# Side-chain replacements in a minibinder against a CopG family regulator

The target is a CopG family transcriptional regulator from Vibrio.

Target sequence: MNTITMTDEQSKKLEELVSISGHNNPLDLINEALTLYEFKVAEEKEGRFLASIDKESKQYFRVSLSRDAK

Starting binder sequence: SNAGEMKLDLTQEDFEKILRVIEFLKEIVASLEEIQRQGKSTPHIERALRYSRTFLEALQMMAEAYREVEAAKNQ

The predicted pose of the binder on its target:
Amino acid sequence: MNTITMTDEQSKKLEELVSISGHNNPLDLINEALTLYEFKVAEEKEGRFLASIDKESKQYFRVSLSRDAK
Amino acid sequence: SNAGEMKLDLTQEDFEKILRVIEFLKEIVASLEEIQRQGKSTPHIERALRYSRTFLEALQMMAEAYREVEAAKNQ
């Protein structure tokens, strides 16, 4: 276990994100992001992709692994 | 340092999670940047990109700070 210290500026930015997400602390936000990432990876192994879909227009964009170009 | 500093107790498991989320955020940022390059940007794409970059930067700083503490323990 390591105790780290974040600067005042970074702490404010991180706290803003934690608040916007509806979480109470940074580790909860990190765990939610990791869960979503693991889901994305698992789906891609099955030949599926995460996408953002506009409900009314049916337009979408795919969250791609551009860095993970196969 | 001043009273606005944040202290976080991170396990090695927490550090490994942070590294994985960093990789995920890099993918998200790259995808959003590509959408902008294609001329398809919207206000919500801009907000998502701003949030993703901020989160990525914060996590990179957390990971670097963790490594510095680890290195100090091994001195």

Every structure and every change in binding described here is a prediction, not a measurement.

Candidate 1. The binder is changed by Y66S, which removes a second-helix aromatic ring that rests against target N2. What follows for predicted binding is impairment, so the starting sequence remains the best design so far. The serine only grazes target N2 and I4, and contacts shift farther away, with binder D14 leaving target L27 and binder Y51 leaving target L17. Serine is probably too small to cover this end of the target's strand as the ring does.

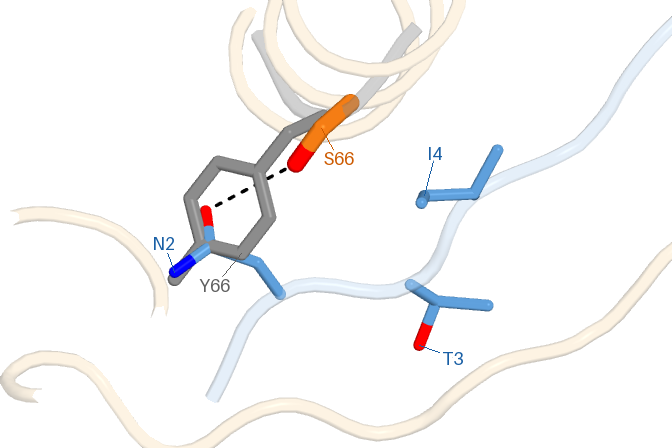
Y66S near target N2, T3 and I4, with the old binder laid onto the new pose, the old side chain gray, the new one orange and target residues blue. Dashes in these pictures mark polar contacts in a single prediction; the description keeps to bonds found in a majority of the models.

Candidate 2. E23G+L59F alters a first-helix glutamate with no lasting target contact and a second-helix leucine that lies against target I30. The result is likely a poorer binder than the best design so far, and neither replacement is kept. G23 stays out of contact, while F59 reaches target L29 and I30. Elsewhere some contacts form, but binder Y51 loses target L17 and I20. Glycine may destabilize the helix, or the larger ring may shift the fit; this pair cannot separate the two.

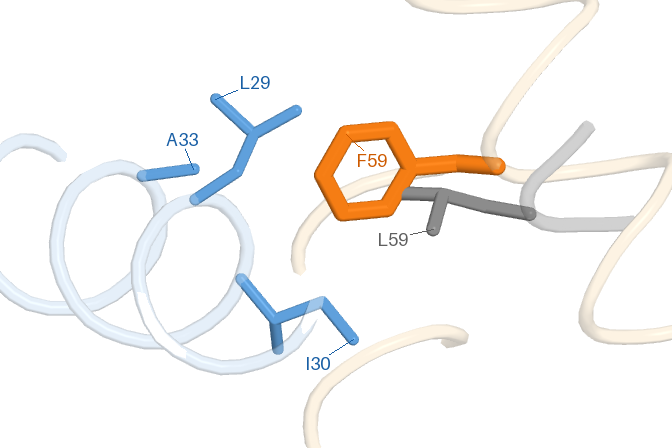
L59F beside target L29, I30 and A33.

Candidate 3. S31A removes the hydroxyl from a first-helix serine that only brushes target V63. This variant is predicted to bind about as tightly as the best design so far, which keeps its serine. The alanine lightly meets target R62 and V63, and binder E27 gains a hydrogen bond to target S64. Either small side chain appears to fit here.

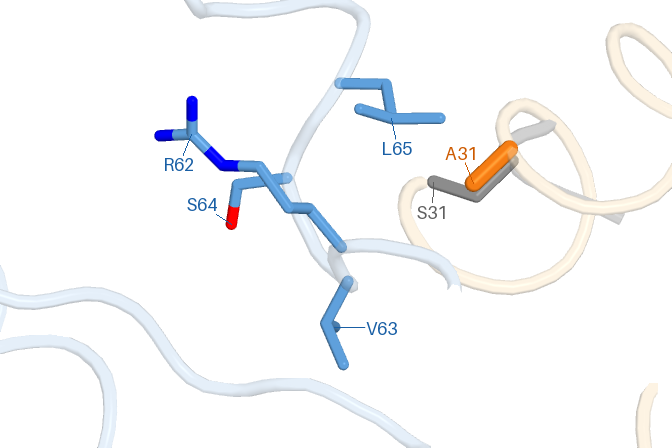
S31A alongside target R62, V63, S64 and L65.

Candidate 4. I18W puts the largest side chain on the first helix, where isoleucine sits against target I30. In short, the predicted result is far worse, and the replacement is dropped. No reliable bound arrangement emerges, so there are no new contacts to interpret. A plausible reason is that the rigid indole cannot fit a space suited to an aliphatic side chain, even though both are hydrophobic.

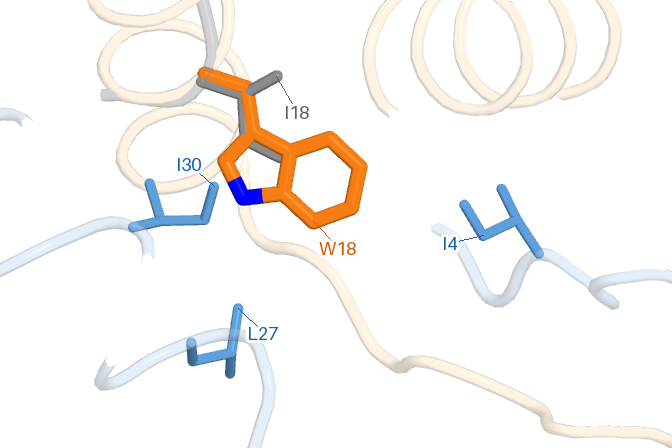
I18W with target I4, L27 and I30.

Candidate 5. The replacement T54E adds a charge to the second helix, where threonine touches target K13 and L17. What follows for computed binding is no net effect, and T54 stays. The glutamate gives up that packing and lies near target E16, another negative charge. The contacts do not explain why this costs so little, though a flexible side chain may ease repulsion by turning toward water.

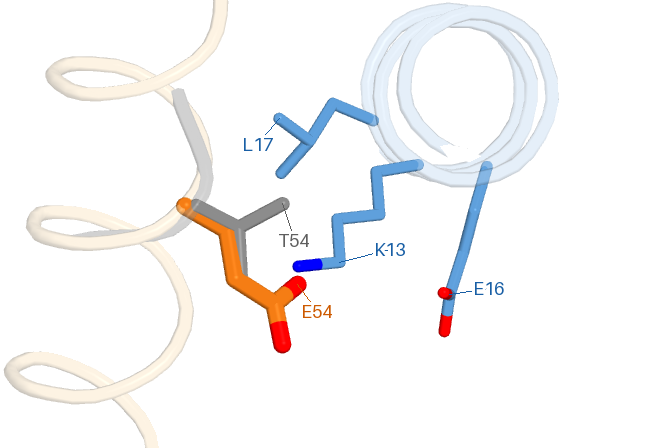
T54E among target K13, E16 and L17.

Candidate 6. K73Y replaces a lysine near the end of the second helix that hydrogen bonds to target N2 and the backbone of target M1. The candidate is likely on par with the best design so far and is not adopted. The tyrosine finds no stable partner, and binder E70 also loses its hold on target N2. These polar contacts seem to add little, perhaps because water can satisfy the same groups.

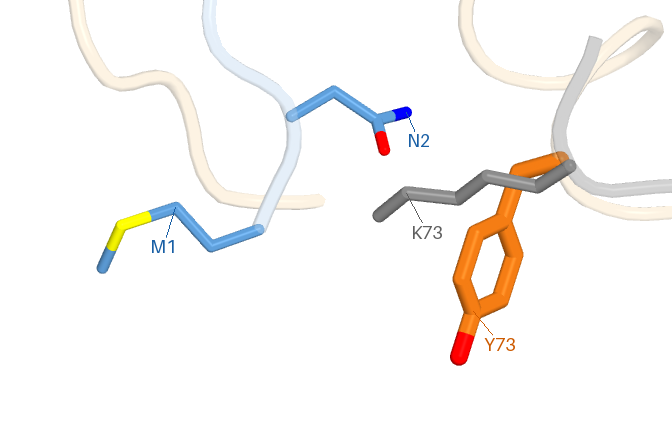
K73Y near target M1 and N2.

Candidate 7. Y66R exchanges the tyrosine lying against target N2 for a long, positively charged side chain. This variant is predicted to bind far less tightly than the best design so far, so Y66 stays. Arginine still touches target N2, but binder V69 and E70 both lose contact with that residue. Taken with Y66S, this suggests that the position favors an uncharged ring, and that simply reaching the target is not enough.

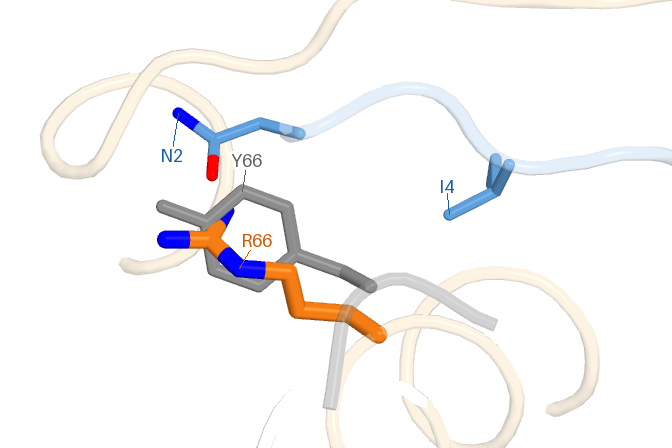
Y66R beside target N2 and I4.

Candidate 8. V69A trims another second-helix residue in contact with target N2. In a word, the prediction is neutral, and the best design so far is unchanged. Alanine still meets target N2, so valine's two extra methyl groups appear dispensable.

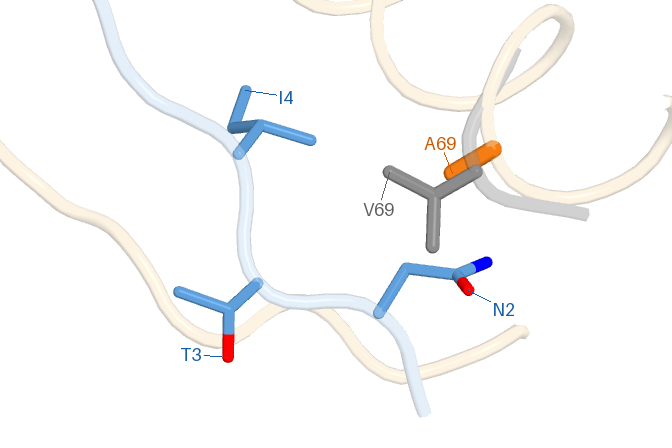
V69A with target N2, T3 and I4.

Candidate 9. The binder is changed by D14I, at a first-helix aspartate that leans on target L27. Modelled binding shows no net change, and D14 is retained. Isoleucine touches the same leucine and picks up no other partner. Pairing two hydrophobic side chains helps mainly when it hides them from water, and this pair may bury little extra surface.

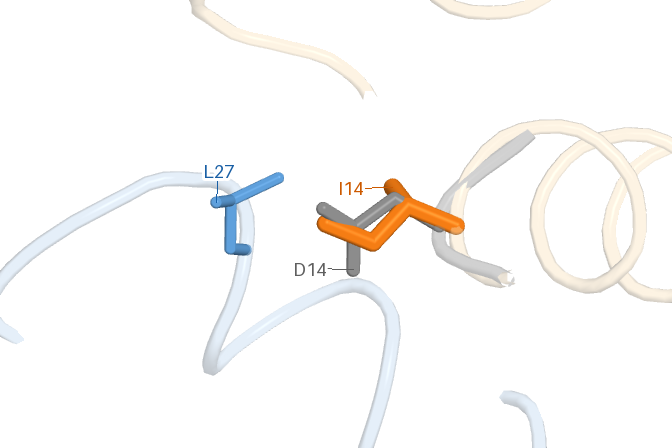
D14I next to target L27.

Candidate 10. Y51K+A58Q changes two second-helix residues: a tyrosine covering target L17 and I20, and an alanine just within reach of target M6 and L14. Expected binding is level with the best design so far, and neither is carried forward. K51 holds only target I20, while Q58 meets target K13. Along the binder's strand, K7 gains target T3, but M6 and L8 lose some contacts. Gains and losses may be cancelling.

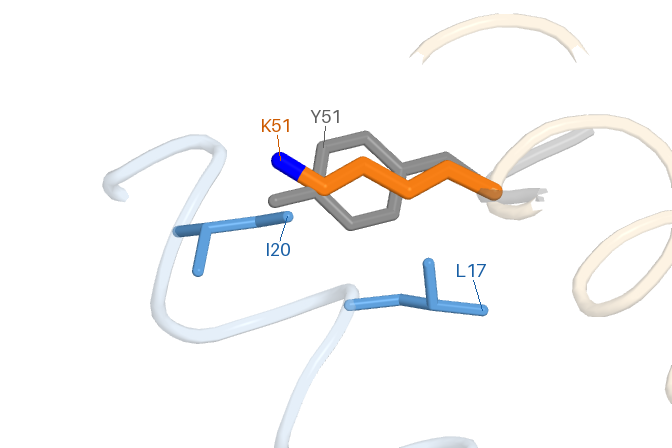
Y51K beside target L17 and I20.

Candidate 11. I35V shortens by one carbon a first-helix side chain that rests on target F61. The variant is predicted to bind more tightly, and it becomes the best design so far, so V35 is carried forward. Valine rests on the same ring, and the contacts alone do not explain the gain. One possibility is that the smaller branched side chain lets the helix settle more comfortably against the target.

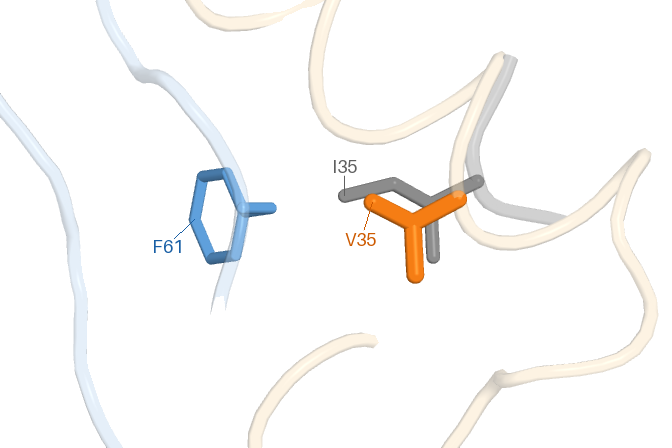
I35V next to target F61.

Candidate 12. I18L+M61Y changes the first-helix isoleucine against target I30 and a second-helix methionine against target Q10. Summed up in a word, the computed outcome is neutral, and the pair is set aside. L18 only skims target I30, which binder V21 now contacts, while Y61 spreads across target M6, T7 and Q10. The ring may offset looser packing by the leucine, or both changes may be mild. The contrast with I18W fits a size limit at position 18.

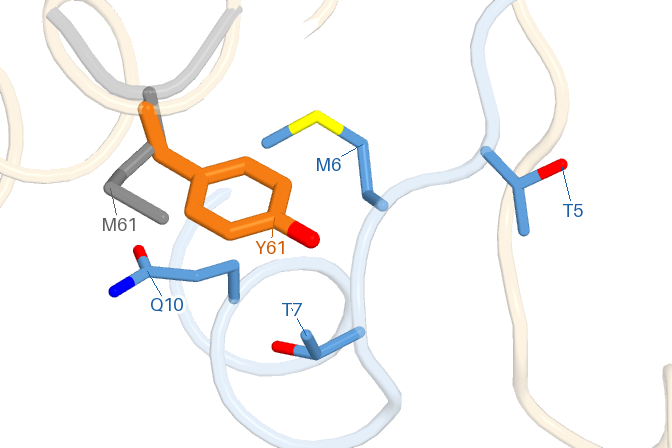
M61Y with target T5, M6, T7 and Q10.

Candidate 13. The second helix is changed by A58L+V69A, enlarging the alanine that scarcely reaches target M6 and L14 and trimming the valine against target N2. What follows for predicted binding is enhancement, and both replacements join V35 in the best design so far. L58 nestles against target Q10, K13 and L14, and A69 keeps target N2. Binder K7 gains target T3, while binder L8 loses its packing against target I4. Because V69A alone is neutral in the starting design, A58L is the likelier cause. Leucine probably fills spare room against the target helix, where even glutamine and lysine offer nonpolar carbons to pack against.

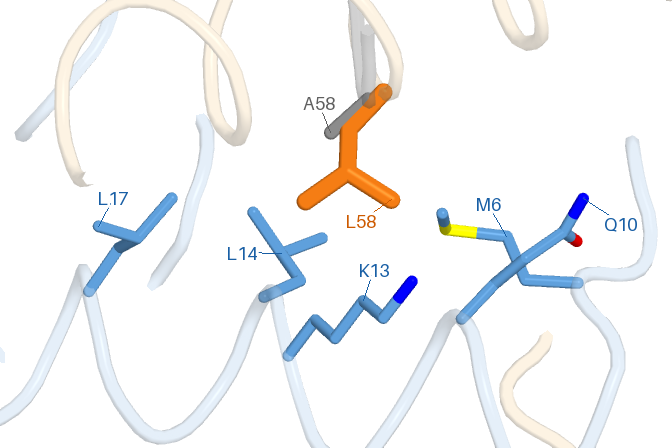
A58L among target M6, Q10, K13, L14 and L17.

Candidate 14. L10D+D14E changes a strand leucine, which touches target I4 and shares a backbone hydrogen bond with target N2, along with the aspartate on target L27. This is likely a far poorer binder than the best design so far, and it is discarded. The binder can no longer be placed on the target with confidence. L10D is the natural suspect, since aspartate favors strands poorly and would put a charge against a hydrophobic partner. Position 14 also tolerates isoleucine, but neither of the present replacements is tested alone.

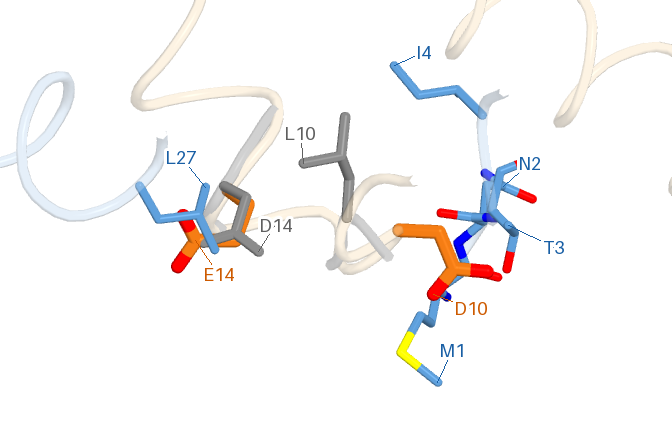
L10D+D14E laid onto the earlier design's pose, with target M1, N2, T3, I4 and L27.

Candidate 15. K7E+Y66F reverses the charge of a strand residue touching target T3 and removes the hydroxyl from the ring against target N2. The variant is expected to bind about as tightly as the best design so far and is not taken up. Both new side chains keep the same partners. Alongside the serine and arginine results, this suggests that the ring at position 66 matters more than its hydroxyl.

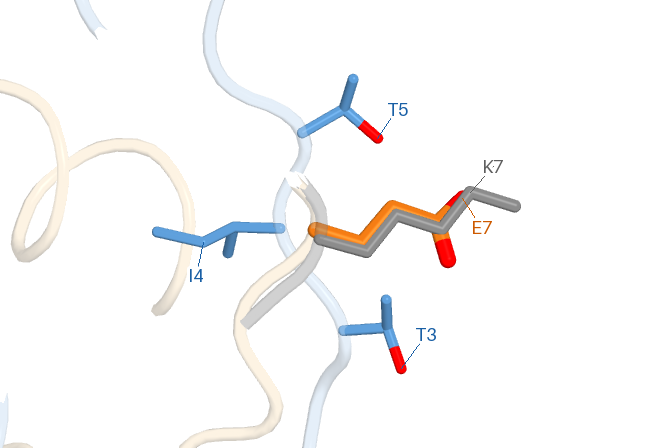
K7E alongside target T3, I4 and T5.

Candidate 16. E5D+S31L shortens a loop glutamate touching target T5 and enlarges the first-helix serine. In the best design so far, that serine sits against target F61 and hydrogen bonds to the backbone of target R62 and S64. In a word, the prediction is worse, and neither replacement is kept. D5 still touches target T5, whereas L31 trades all of the serine's contacts for target V63. Since alanine is tolerated in the starting design, leucine's bulk may matter more than the missing hydroxyl, although E5D could also contribute.

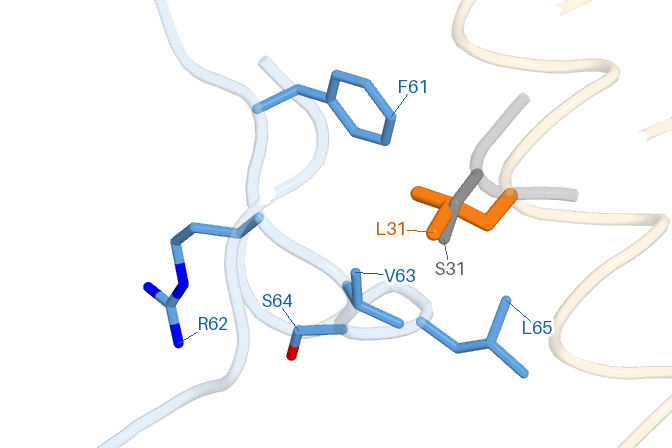
S31L beside target F61, R62, V63, S64 and L65.

The best design overall is candidate 13, which carries I35V+A58L+V69A. Its predicted binding is far better than that of the starting design, and its interface is modelled with confidence.

Final binder sequence: SNAGEMKLDLTQEDFEKILRVIEFLKEIVASLEEVQRQGKSTPHIERALRYSRTFLELLQMMAEAYREAEAAKNQ

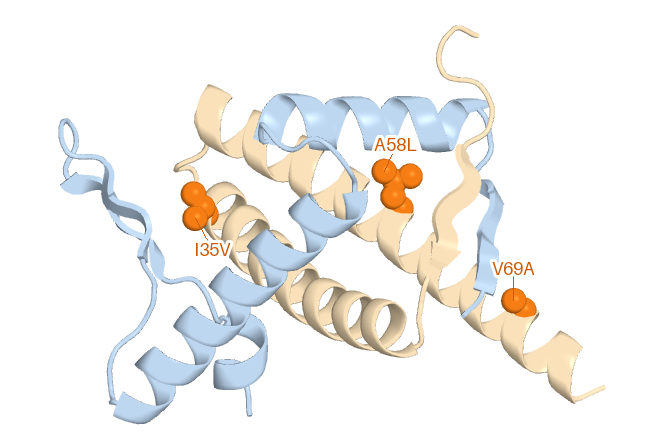
The whole final complex, with the target pale blue, the binder pale orange and the side chains of I35V+A58L+V69A as orange spheres.

For this target, the predictions favor a binder that pairs a strand with the target's first strand and lays well-fitted hydrophobic side chains against its helices. Binder M6, L8 and L10 make the backbone hydrogen bonds, and position 10 is probably best kept nonpolar. On the first helix, a medium aliphatic residue at 18 suits target I30, a small residue appears to suit 31, and valine is preferred to isoleucine at 35 against target F61. Binder V21, F24 and F55 also lie against the target's helices, though no replacement tests them. On the second helix, the predictions point to leucine at 58 against target Q10, K13 and L14, and an aromatic ring at 66 against target N2. Binder positions 14, 54, 69 and 73 each tolerate the single replacement tried.

The predictions disfavor tryptophan at 18 and serine or arginine at 66. With less certainty, because each comes paired with another replacement, they also argue against aspartate at 10, leucine at 31, and glycine at 23 or phenylalanine at 59.